# An antibody Fv against a DUF4926 domain

An arginine on one of the target's strands stood out in this site, salt-bridged to the starting antibody and close to a patch of aliphatic side chains. The target was a DUF4926 domain-containing protein from Pseudomonadota. Every structure and outcome here reflects a computational prediction, not a laboratory measurement.

Target: MKPKINDVVRLICDMLGESLQAGALGVVVEEHSYPEEAYEIEFSSENGKTIAQLALLPNQFVLIAV

Starting Fv: VH: QVQLQESGPGLVKPSETLSLTCTVSGGSINSSRNDWGWIRQPPGKGLEWIGSIYYGGLTFYNPSLKSRVTISVDTSKNQFSLKMNSMTAADTAVYYCARTDIGVIYDEKPQILVTITYWGQGTLVTVSS VL: QSALTQPPSVSGAPGQRVAISCTGSSANIEAGSFFHWYQQLPRTAPKLLIYGNNKRPSGVPDRFSGSQSGTSASLVITGLQPEDEADYFCQSYDLRLNRYVFGTGTKVTVL

A model of the two together, with the target as the first chain:
């Protein structure tokens, strides 16, 4: 249930300042517990080039089950 | 095994709305690792993606069709549907529903794959007066 | 209407090798993208043949192989058999826009 580093997630809200729409797929690259539970998510093109890397709260994405 | 079956009318009059339903069996439609899509193929021609719907109800549409396409899901019936307004002769095609799997390859870093793993049998829709 | 370019047709005699190119452009495909291939036998739905550039699902013979270079991909069929006569489509996926990009399709004819 909790996201872990290297899990795949799907964004459920628009991040238009980063040119990302709801539905974008990304990978968890860092976990944070302070000041609250958050995750660093990297959104990349298929060749691995980073499009954006954002700190997101658990209610801003869904975990893709592995 | 997952199976997909299209249903709906095979004949639509010009200017009318196409309505198709895809029934999913052997798996749940509400899966975070799947998208559910519609793809069409005019006779003798290639494949054109129409749109997809994912877990939680968000939709993605081919920009060339977006103004007249609506995809929806009915979780109680394990079905998803296509509506396409303002049909013309150019819309005559075989219409397929499809399941997409979202996967990952773990290499030096995780790489996301989006693959169509199951196709319905297809249904011919003819637009004729 | 962005599509991946494939030759309209290729042909070979039984036992021979055929190759199908799938060419993207910088407008629709980034270098290093993954490509998938579908086989469509006459009057049937497409079926997944190769995924992730070079991986075969269970049940696909090893005479089918795929590769990727830059913005392009290739499907190779060795030991061509009559039942390989079909249409073949490549496909890539735009992760940023959640959009499918299909190839134009190639008919393989077995002589």
């Amino acid at each position: 249930m909790k996201p872990k580093i290297n899990d795949v997630v799907r964004l459920i809200c628009d991040m238009l300042g980063e040119s990302l729409q709801a539905g974008a797929l990304g990978v968890v690259v860092e976990e944070h517990s302070y000041p609250e539970e958050a995750y660093e998510i990297e959104f990349s093109s298929e060749n691995g080039k980073t499009i954006a890397q954002l700190a997101l709260l658990p209610n801003q994405f869904v975990l893709i089950a592995v | 095994q997952v199976q997909l079956q299209e249903s709906g009318p095979g004949l639509v009059k010009p200017s009318e709305t196409l309505s198709l339903t895809c029934t999913v069996s052997g798996g749940s439609i509400n899966s975070s690792r799947n998208d559910w899509g519609w793809i069409r193929q005019p006779p003798g021609k290639g494949l054109e993606w129409i749109g997809s719907i994912y877990y939680g109800g968000l939709t993605f549409y081919n920009p060339s069709l977006k103004s007249r396409v609506t995809i929806s899901v009915d979780t109680s019936k394990n079905q998803f549907s296509l509506k396409m307004n303002s049909m013309t002769a150019a819309d005559t095609a075989v219409y397929y529903c499809a399941r997409t799997d979202i996967g990952v390859i773990y290499d030096e870093k995780p790489q996301i794959l989006v693959t169509i793993t199951y196709w319905g049998q297809g249904t011919l829709v003819t637009v004729s007066s | 209407q962005s599509a991946l370019t494939q030759p309209p047709s290729v042909s070979g005699a039984p036992g021979q090798r055929v190759a199908i190119s799938c060419t993207g452009s910088s407008a629709n495909i980034e270098a290093g993208s993954f490509f998938h291939w579908y086989q469509q036998l006459p009057r049937t739905a497409p079926k997944l043949l190769i995924y992730g550039n070079n991986k075969r699902p269970s049940g696909v013979p090893d005479r089918f192989s795929g590769s990727q270079s830059g913005t392009s991909a290739s499907l190779v069929i060795t030991g061509l058999q009559p039942e390989d006569e079909a249409d073949y489509f490549c496909q890539s996926y735009d992760l940023r826009l959640n959009r499918y990009v299909f190839g134009t399709g190639t008919k393989v004819t077995v002589l």

H: and L: mark the antibody's heavy and light chains, each numbered sequentially. Unprefixed residues, such as that arginine, R10, are the target's. Each round was compared with the working design, the best so far, which changed only where stated.

## Round 1: H:S32->W

H:S32, in CDR-H1, hydrogen-bonded to the L63 and A65 backbones and lay against I64. The model suggested that tryptophan left affinity far lower than before. The ring touched only V62, probably too bulky to sit so close to the target's backbone.

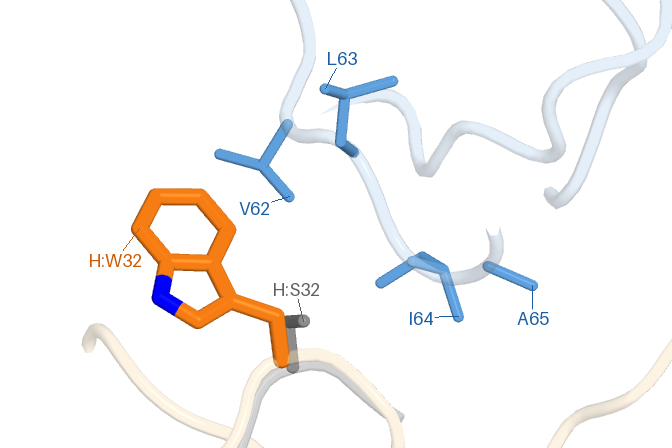
H:S32->W near V62, L63, I64 and A65, with the old side chain gray, the new one orange and the target blue. Each close-up shows one of several predicted models, with close polar atoms joined by dashes; the description keeps to bonds found in a majority of the models.

## Round 2: H:I102->L

H:I102, in CDR-H3, rested on L25 and I64. Leucine was predicted to weaken binding. It kept both partners, while H:Y54 gained I64 and H:L58 gained R10. The contacts did not explain the loss, though isoleucine's shape may have fitted better.

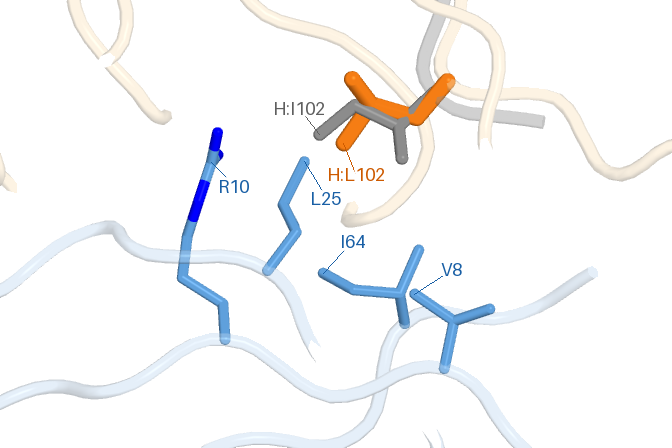
H:I102->L with V8, R10, L25 and I64.

## Round 3: H:Q111->R

H:Q111, in CDR-H3, only grazed E46. Predicted affinity for the arginine variant went up, and it became the working design. H:R111 hydrogen-bonded to the E46 backbone and lay against N47, while H:L58 picked up R10. A longer, positive side chain plausibly suited this acidic loop.

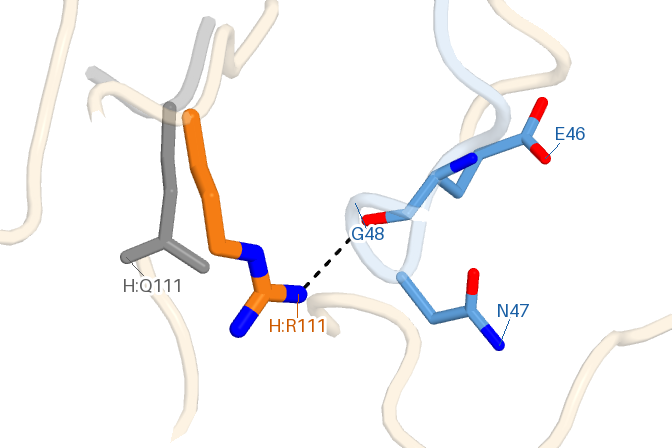
H:Q111->R with E46, N47 and G48.

## Round 4: H:L58->M and H:K109->F

H:L58, in CDR-H2, touched R10 and A22, and H:K109, in CDR-H3, formed a salt bridge with E42. Assessed computationally, the pair underperformed the working design. Methionine added I12 and G23, while phenylalanine merely leaned on G48. The lost salt bridge was a plausible cause, but the substitutions were not separated.

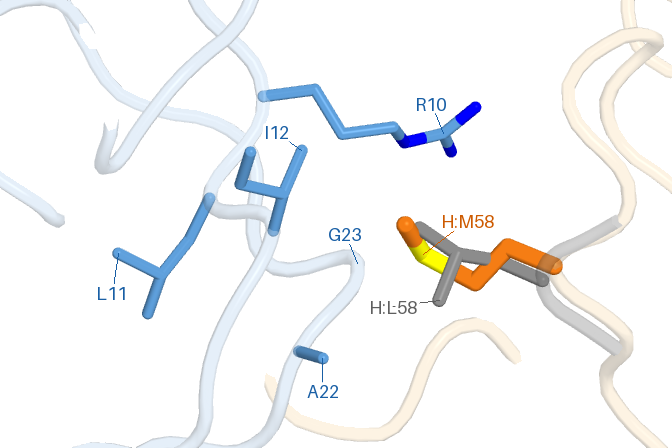
H:L58->M with R10, L11, I12, A22 and G23.

## Round 5: L:A31->P

L:A31, in CDR-L1, hydrogen-bonded to N47 through its backbone. Introducing proline left predicted affinity about unchanged. That bond survived, presumably because it needed no particular side chain. L:E30 traded its S45 hydrogen bond for packing against S45 and N47.

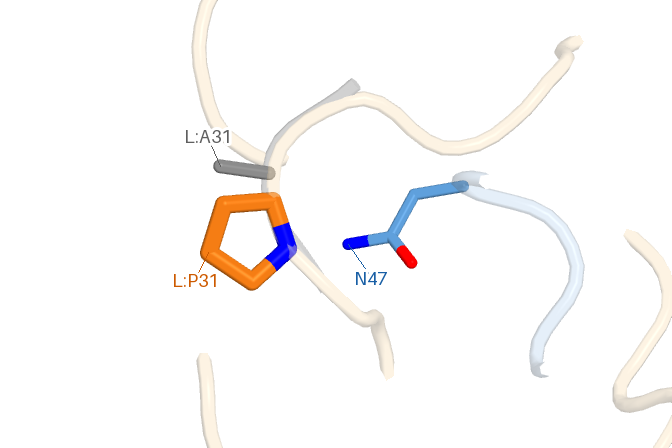
L:A31->P with N47.

## Round 6: H:D35->N and H:I102->Y

H:D35, in CDR-H1, supplied the salt bridge to R10, and H:I102 covered L25 and I64. The model put the pair's affinity far lower than before. Neutral asparagine hardly reached R10. Tyrosine hydrogen-bonded to it and kept L25 and I64, but H:S32 lost I64 and A65. Lost charge pairing, added bulk or both could have been responsible.

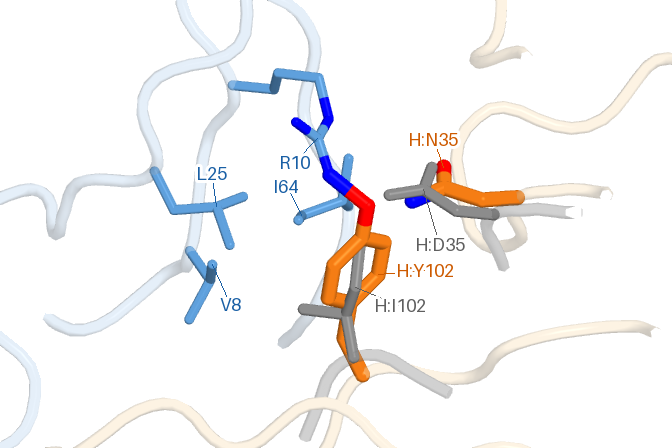
H:D35->N and H:I102->Y with V8, R10, L25 and I64.

## Round 7: H:Y54->W

H:Y54, in CDR-H2, lay against R10 and V62. Tryptophan was predicted to improve binding and joined the working design. It kept those partners and added I12 and I64, so the broader ring probably covered more hydrophobic surface beside the arginine.

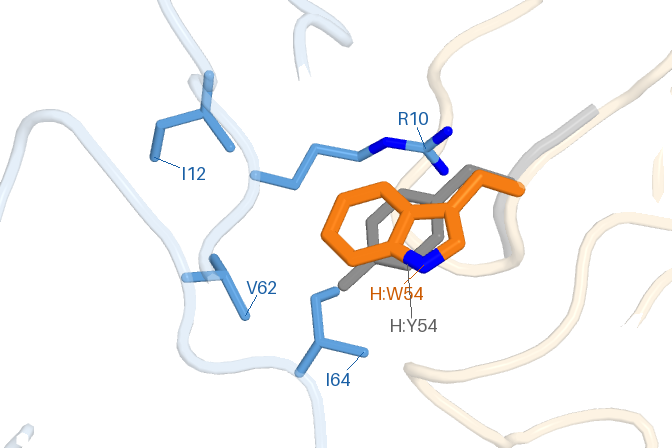
H:Y54->W with R10, I12, V62 and I64.

## Round 8: H:F60->Q and H:K109->R

H:F60, in CDR-H2, touched R10 and G23, while H:K109 paired with E42 and both touched G48 and bonded to its backbone. Predicted affinity for this variant went down. Glutamine only brushed Q21 and A22, and arginine kept E42 but lost G48. Either loss might have mattered.

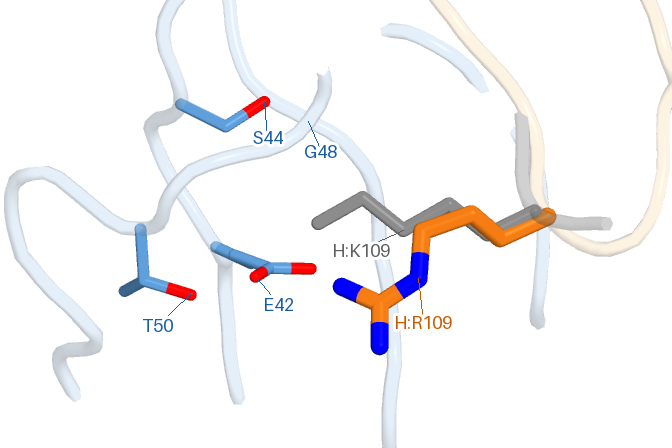
H:K109->R with E42, S44, G48 and T50.

## Round 9: H:I102->D

H:I102 still spanned L25 and I64. In the predictions, the aspartate variant fell far short of the working design. It gained a salt bridge to R10 and kept L25, but both it and H:S32 lost I64. The new ion pair apparently could not repay placing a charge on a hydrophobic patch.

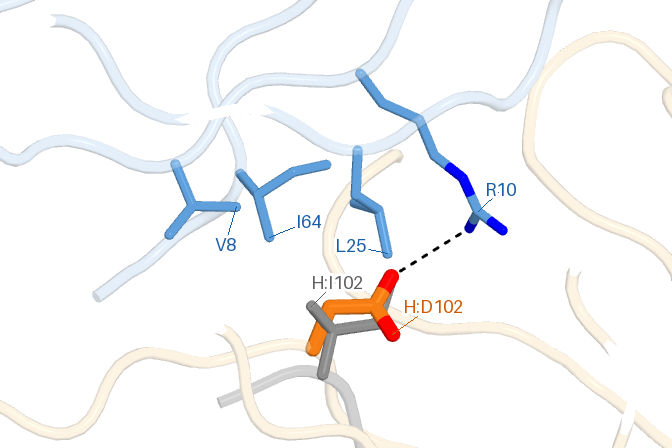
H:I102->D with V8, R10, L25 and I64.

## Round 10: L:S92->A

L:S92, in CDR-L3, had no stable contact with the target. Introducing alanine left computed affinity essentially unchanged. Alanine made no lasting contact either, as expected of a position outside the interface.

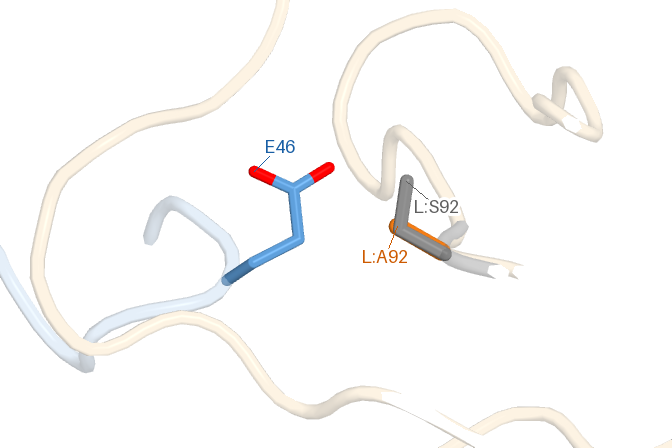
L:S92->A with E46.

## Round 11: H:L58->V and H:P110->G

H:L58 touched R10 and A22, and H:P110, in CDR-H3, sat on N6 and V27. The model suggested that the pair left affinity much lower. Valine kept only A22, and glycine scarcely met V27. H:S32 lost I64 and A65, and H:I102 lost I64. Reduced packing and a looser loop were plausible causes, though neither substitution was isolated.

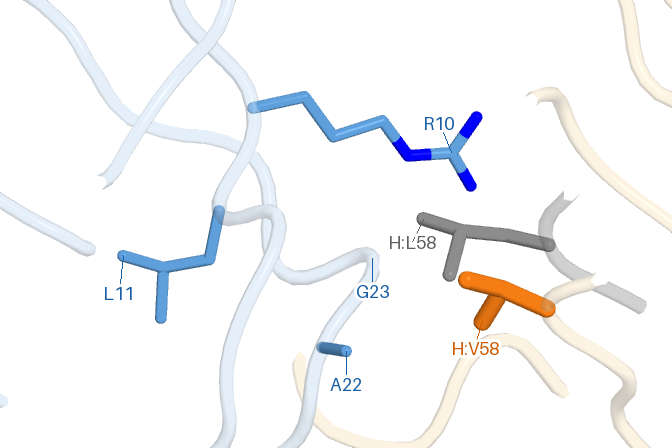
H:L58->V with R10, L11, A22 and G23.

## Round 12: H:S32->E

H:S32 touched I64 and bonded to the A65 backbone. Glutamate was predicted to have no real effect on binding. It preserved both interactions, although H:R33 lost A65. A flexible side chain evidently fitted where tryptophan had not.

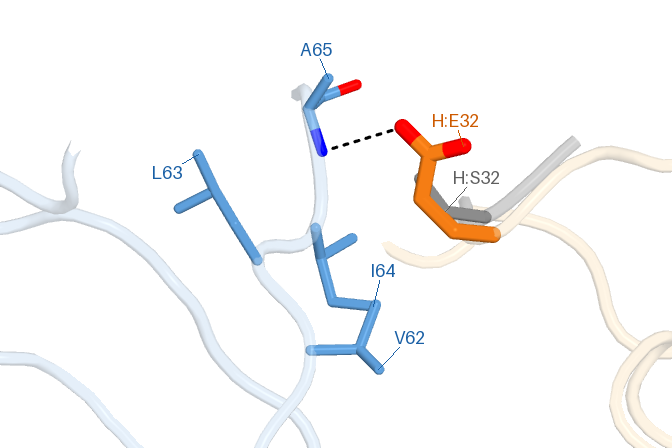
H:S32->E with V62, L63, I64 and A65.

## Round 13: H:V104->S

H:V104, in CDR-H3, rested on V8. Predicted affinity for the serine variant stayed about the same. Serine hardly reached V8, suggesting that this contact had contributed little.

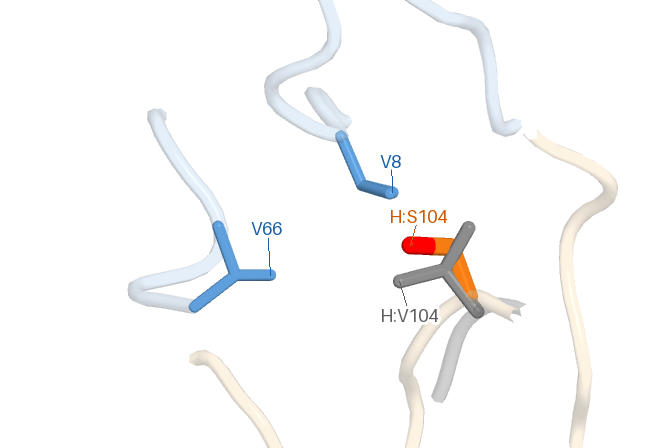
H:V104->S with V8 and V66.

## Round 14: H:L58->F

H:L58 again started against R10 and A22. Assessed by the model, phenylalanine underperformed the working design. It added I12 and G23, but H:W54 lost I12. The larger side chain may have crowded its neighbour.

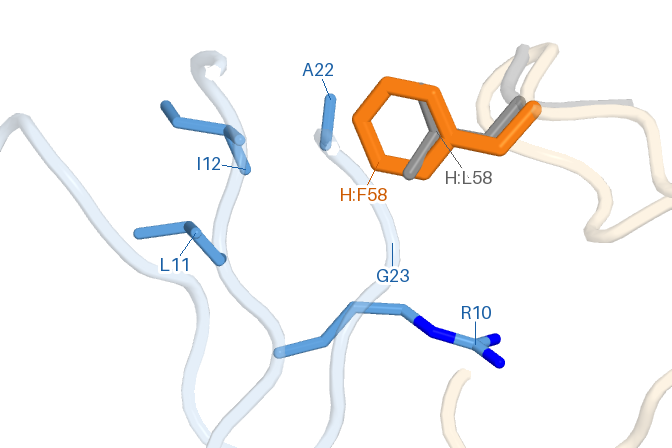
H:L58->F with R10, L11, I12, A22 and G23.

## Round 15: H:L58->F and H:I112->Q

H:L58 touched R10 and A22, while H:I112, in CDR-H3, nestled among V8, L25, G26 and V27. Introducing both substitutions sharply decreased predicted affinity. Phenylalanine touched R10 and I12, and H:W54 again lost I12. Glutamine kept only L25 and bonded to the S44 backbone, while H:P110 lost V27. The drop exceeded that for H:L58->F alone, suggesting that a polar group suited this hydrophobic patch poorly.

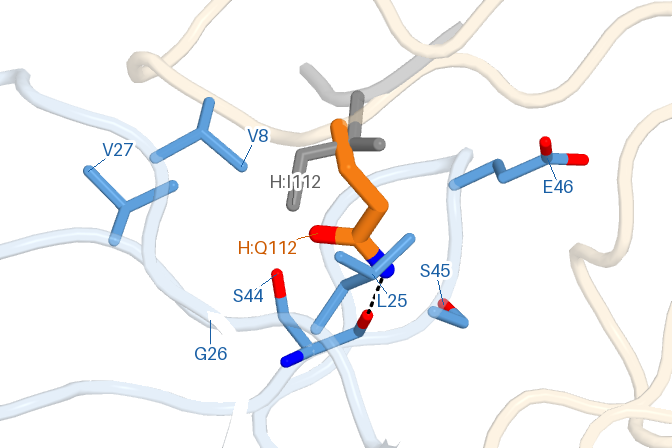
H:I112->Q with V8, L25, G26, V27, S44, S45 and E46.

## Round 16: H:R111->K and L:L95->D

H:R111 bonded to the E46 backbone and touched N47, and L:L95, in CDR-L3, lay against L25 and E46. The model placed the pair's affinity lower than before. Lysine only skimmed E46. Aspartate bonded to the E46 backbone but brought like charges together. Repulsion and the lost arginine contacts could both have contributed.

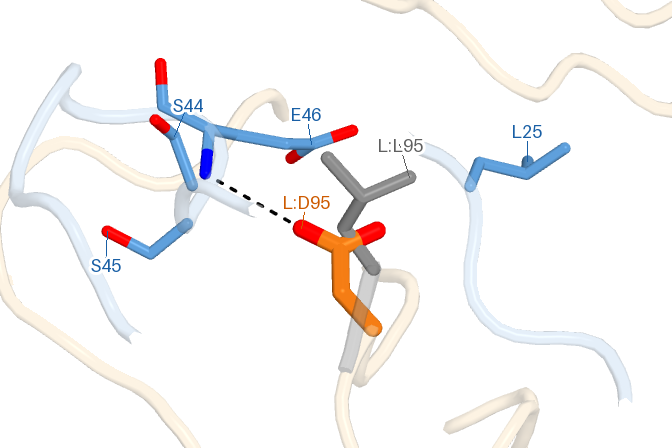
L:L95->D with L25, S44, S45 and E46.

## Round 17: H:T100->V and L:N98->L

H:T100, in CDR-H3, had no persistent target contact, and L:N98, in CDR-L3, lightly brushed R10, G23, A24 and L25. The pair was predicted to improve binding and was kept. Leucine settled against Q21, G23 and A24, and L:L95 gained S45. Better packing was the likelier explanation, but valine, still without steady contact, might have helped indirectly.

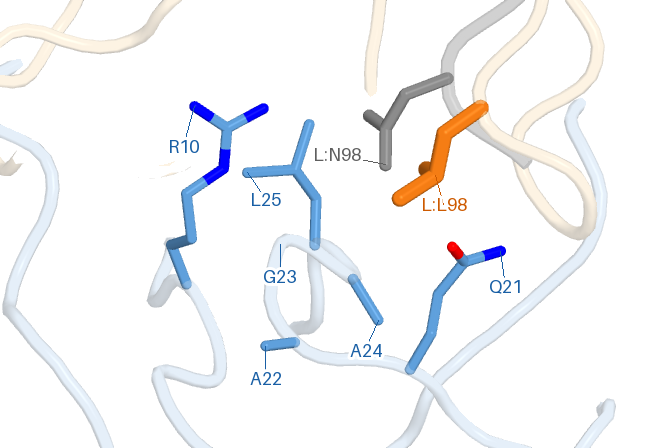
L:N98->L with R10, Q21, A22, G23, A24 and L25.

## The final design and what the target favored

The best design carried H:Y54->W, H:T100->V, H:Q111->R and L:N98->L. Its predicted binding was far better than that of the start, and its interface was modelled confidently.

Final Fv: VH: QVQLQESGPGLVKPSETLSLTCTVSGGSINSSRNDWGWIRQPPGKGLEWIGSIWYGGLTFYNPSLKSRVTISVDTSKNQFSLKMNSMTAADTAVYYCARVDIGVIYDEKPRILVTITYWGQGTLVTVSS VL: QSALTQPPSVSGAPGQRVAISCTGSSANIEAGSFFHWYQQLPRTAPKLLIYGNNKRPSGVPDRFSGSQSGTSASLVITGLQPEDEADYFCQSYDLRLLRYVFGTGTKVTVL

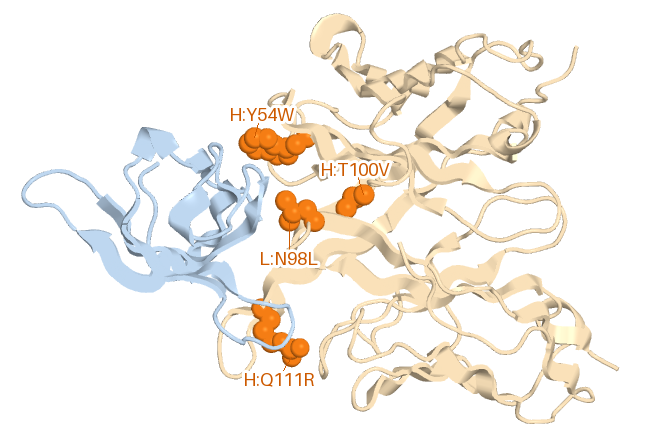
The final complex, with the target pale blue, the binder pale orange and side chains that differ from the start as orange spheres.

The predictions favored isoleucine at H:102, over L25 and I64, and at H:112, among V8, L25, G26 and V27. Around R10 they favored tryptophan at H:54 and leucine at H:58. At the E46 loop they favored arginine at H:111.

On the evidence of paired substitutions only, they also favored keeping H:D35 opposite R10, H:K109 opposite E42, and the packing of H:F60 and H:P110, along with leucine at L:95 and L:98. Glutamate at H:32, serine at H:104, proline at L:31 and alanine at L:92 were tolerated.

The predictions argued against bulky rings at H:32 and H:58, polar or charged groups on the hydrophobic patch and, less certainly, an acid beside E46. New hydrogen bonds and salt bridges did not make up for lost hydrophobic packing.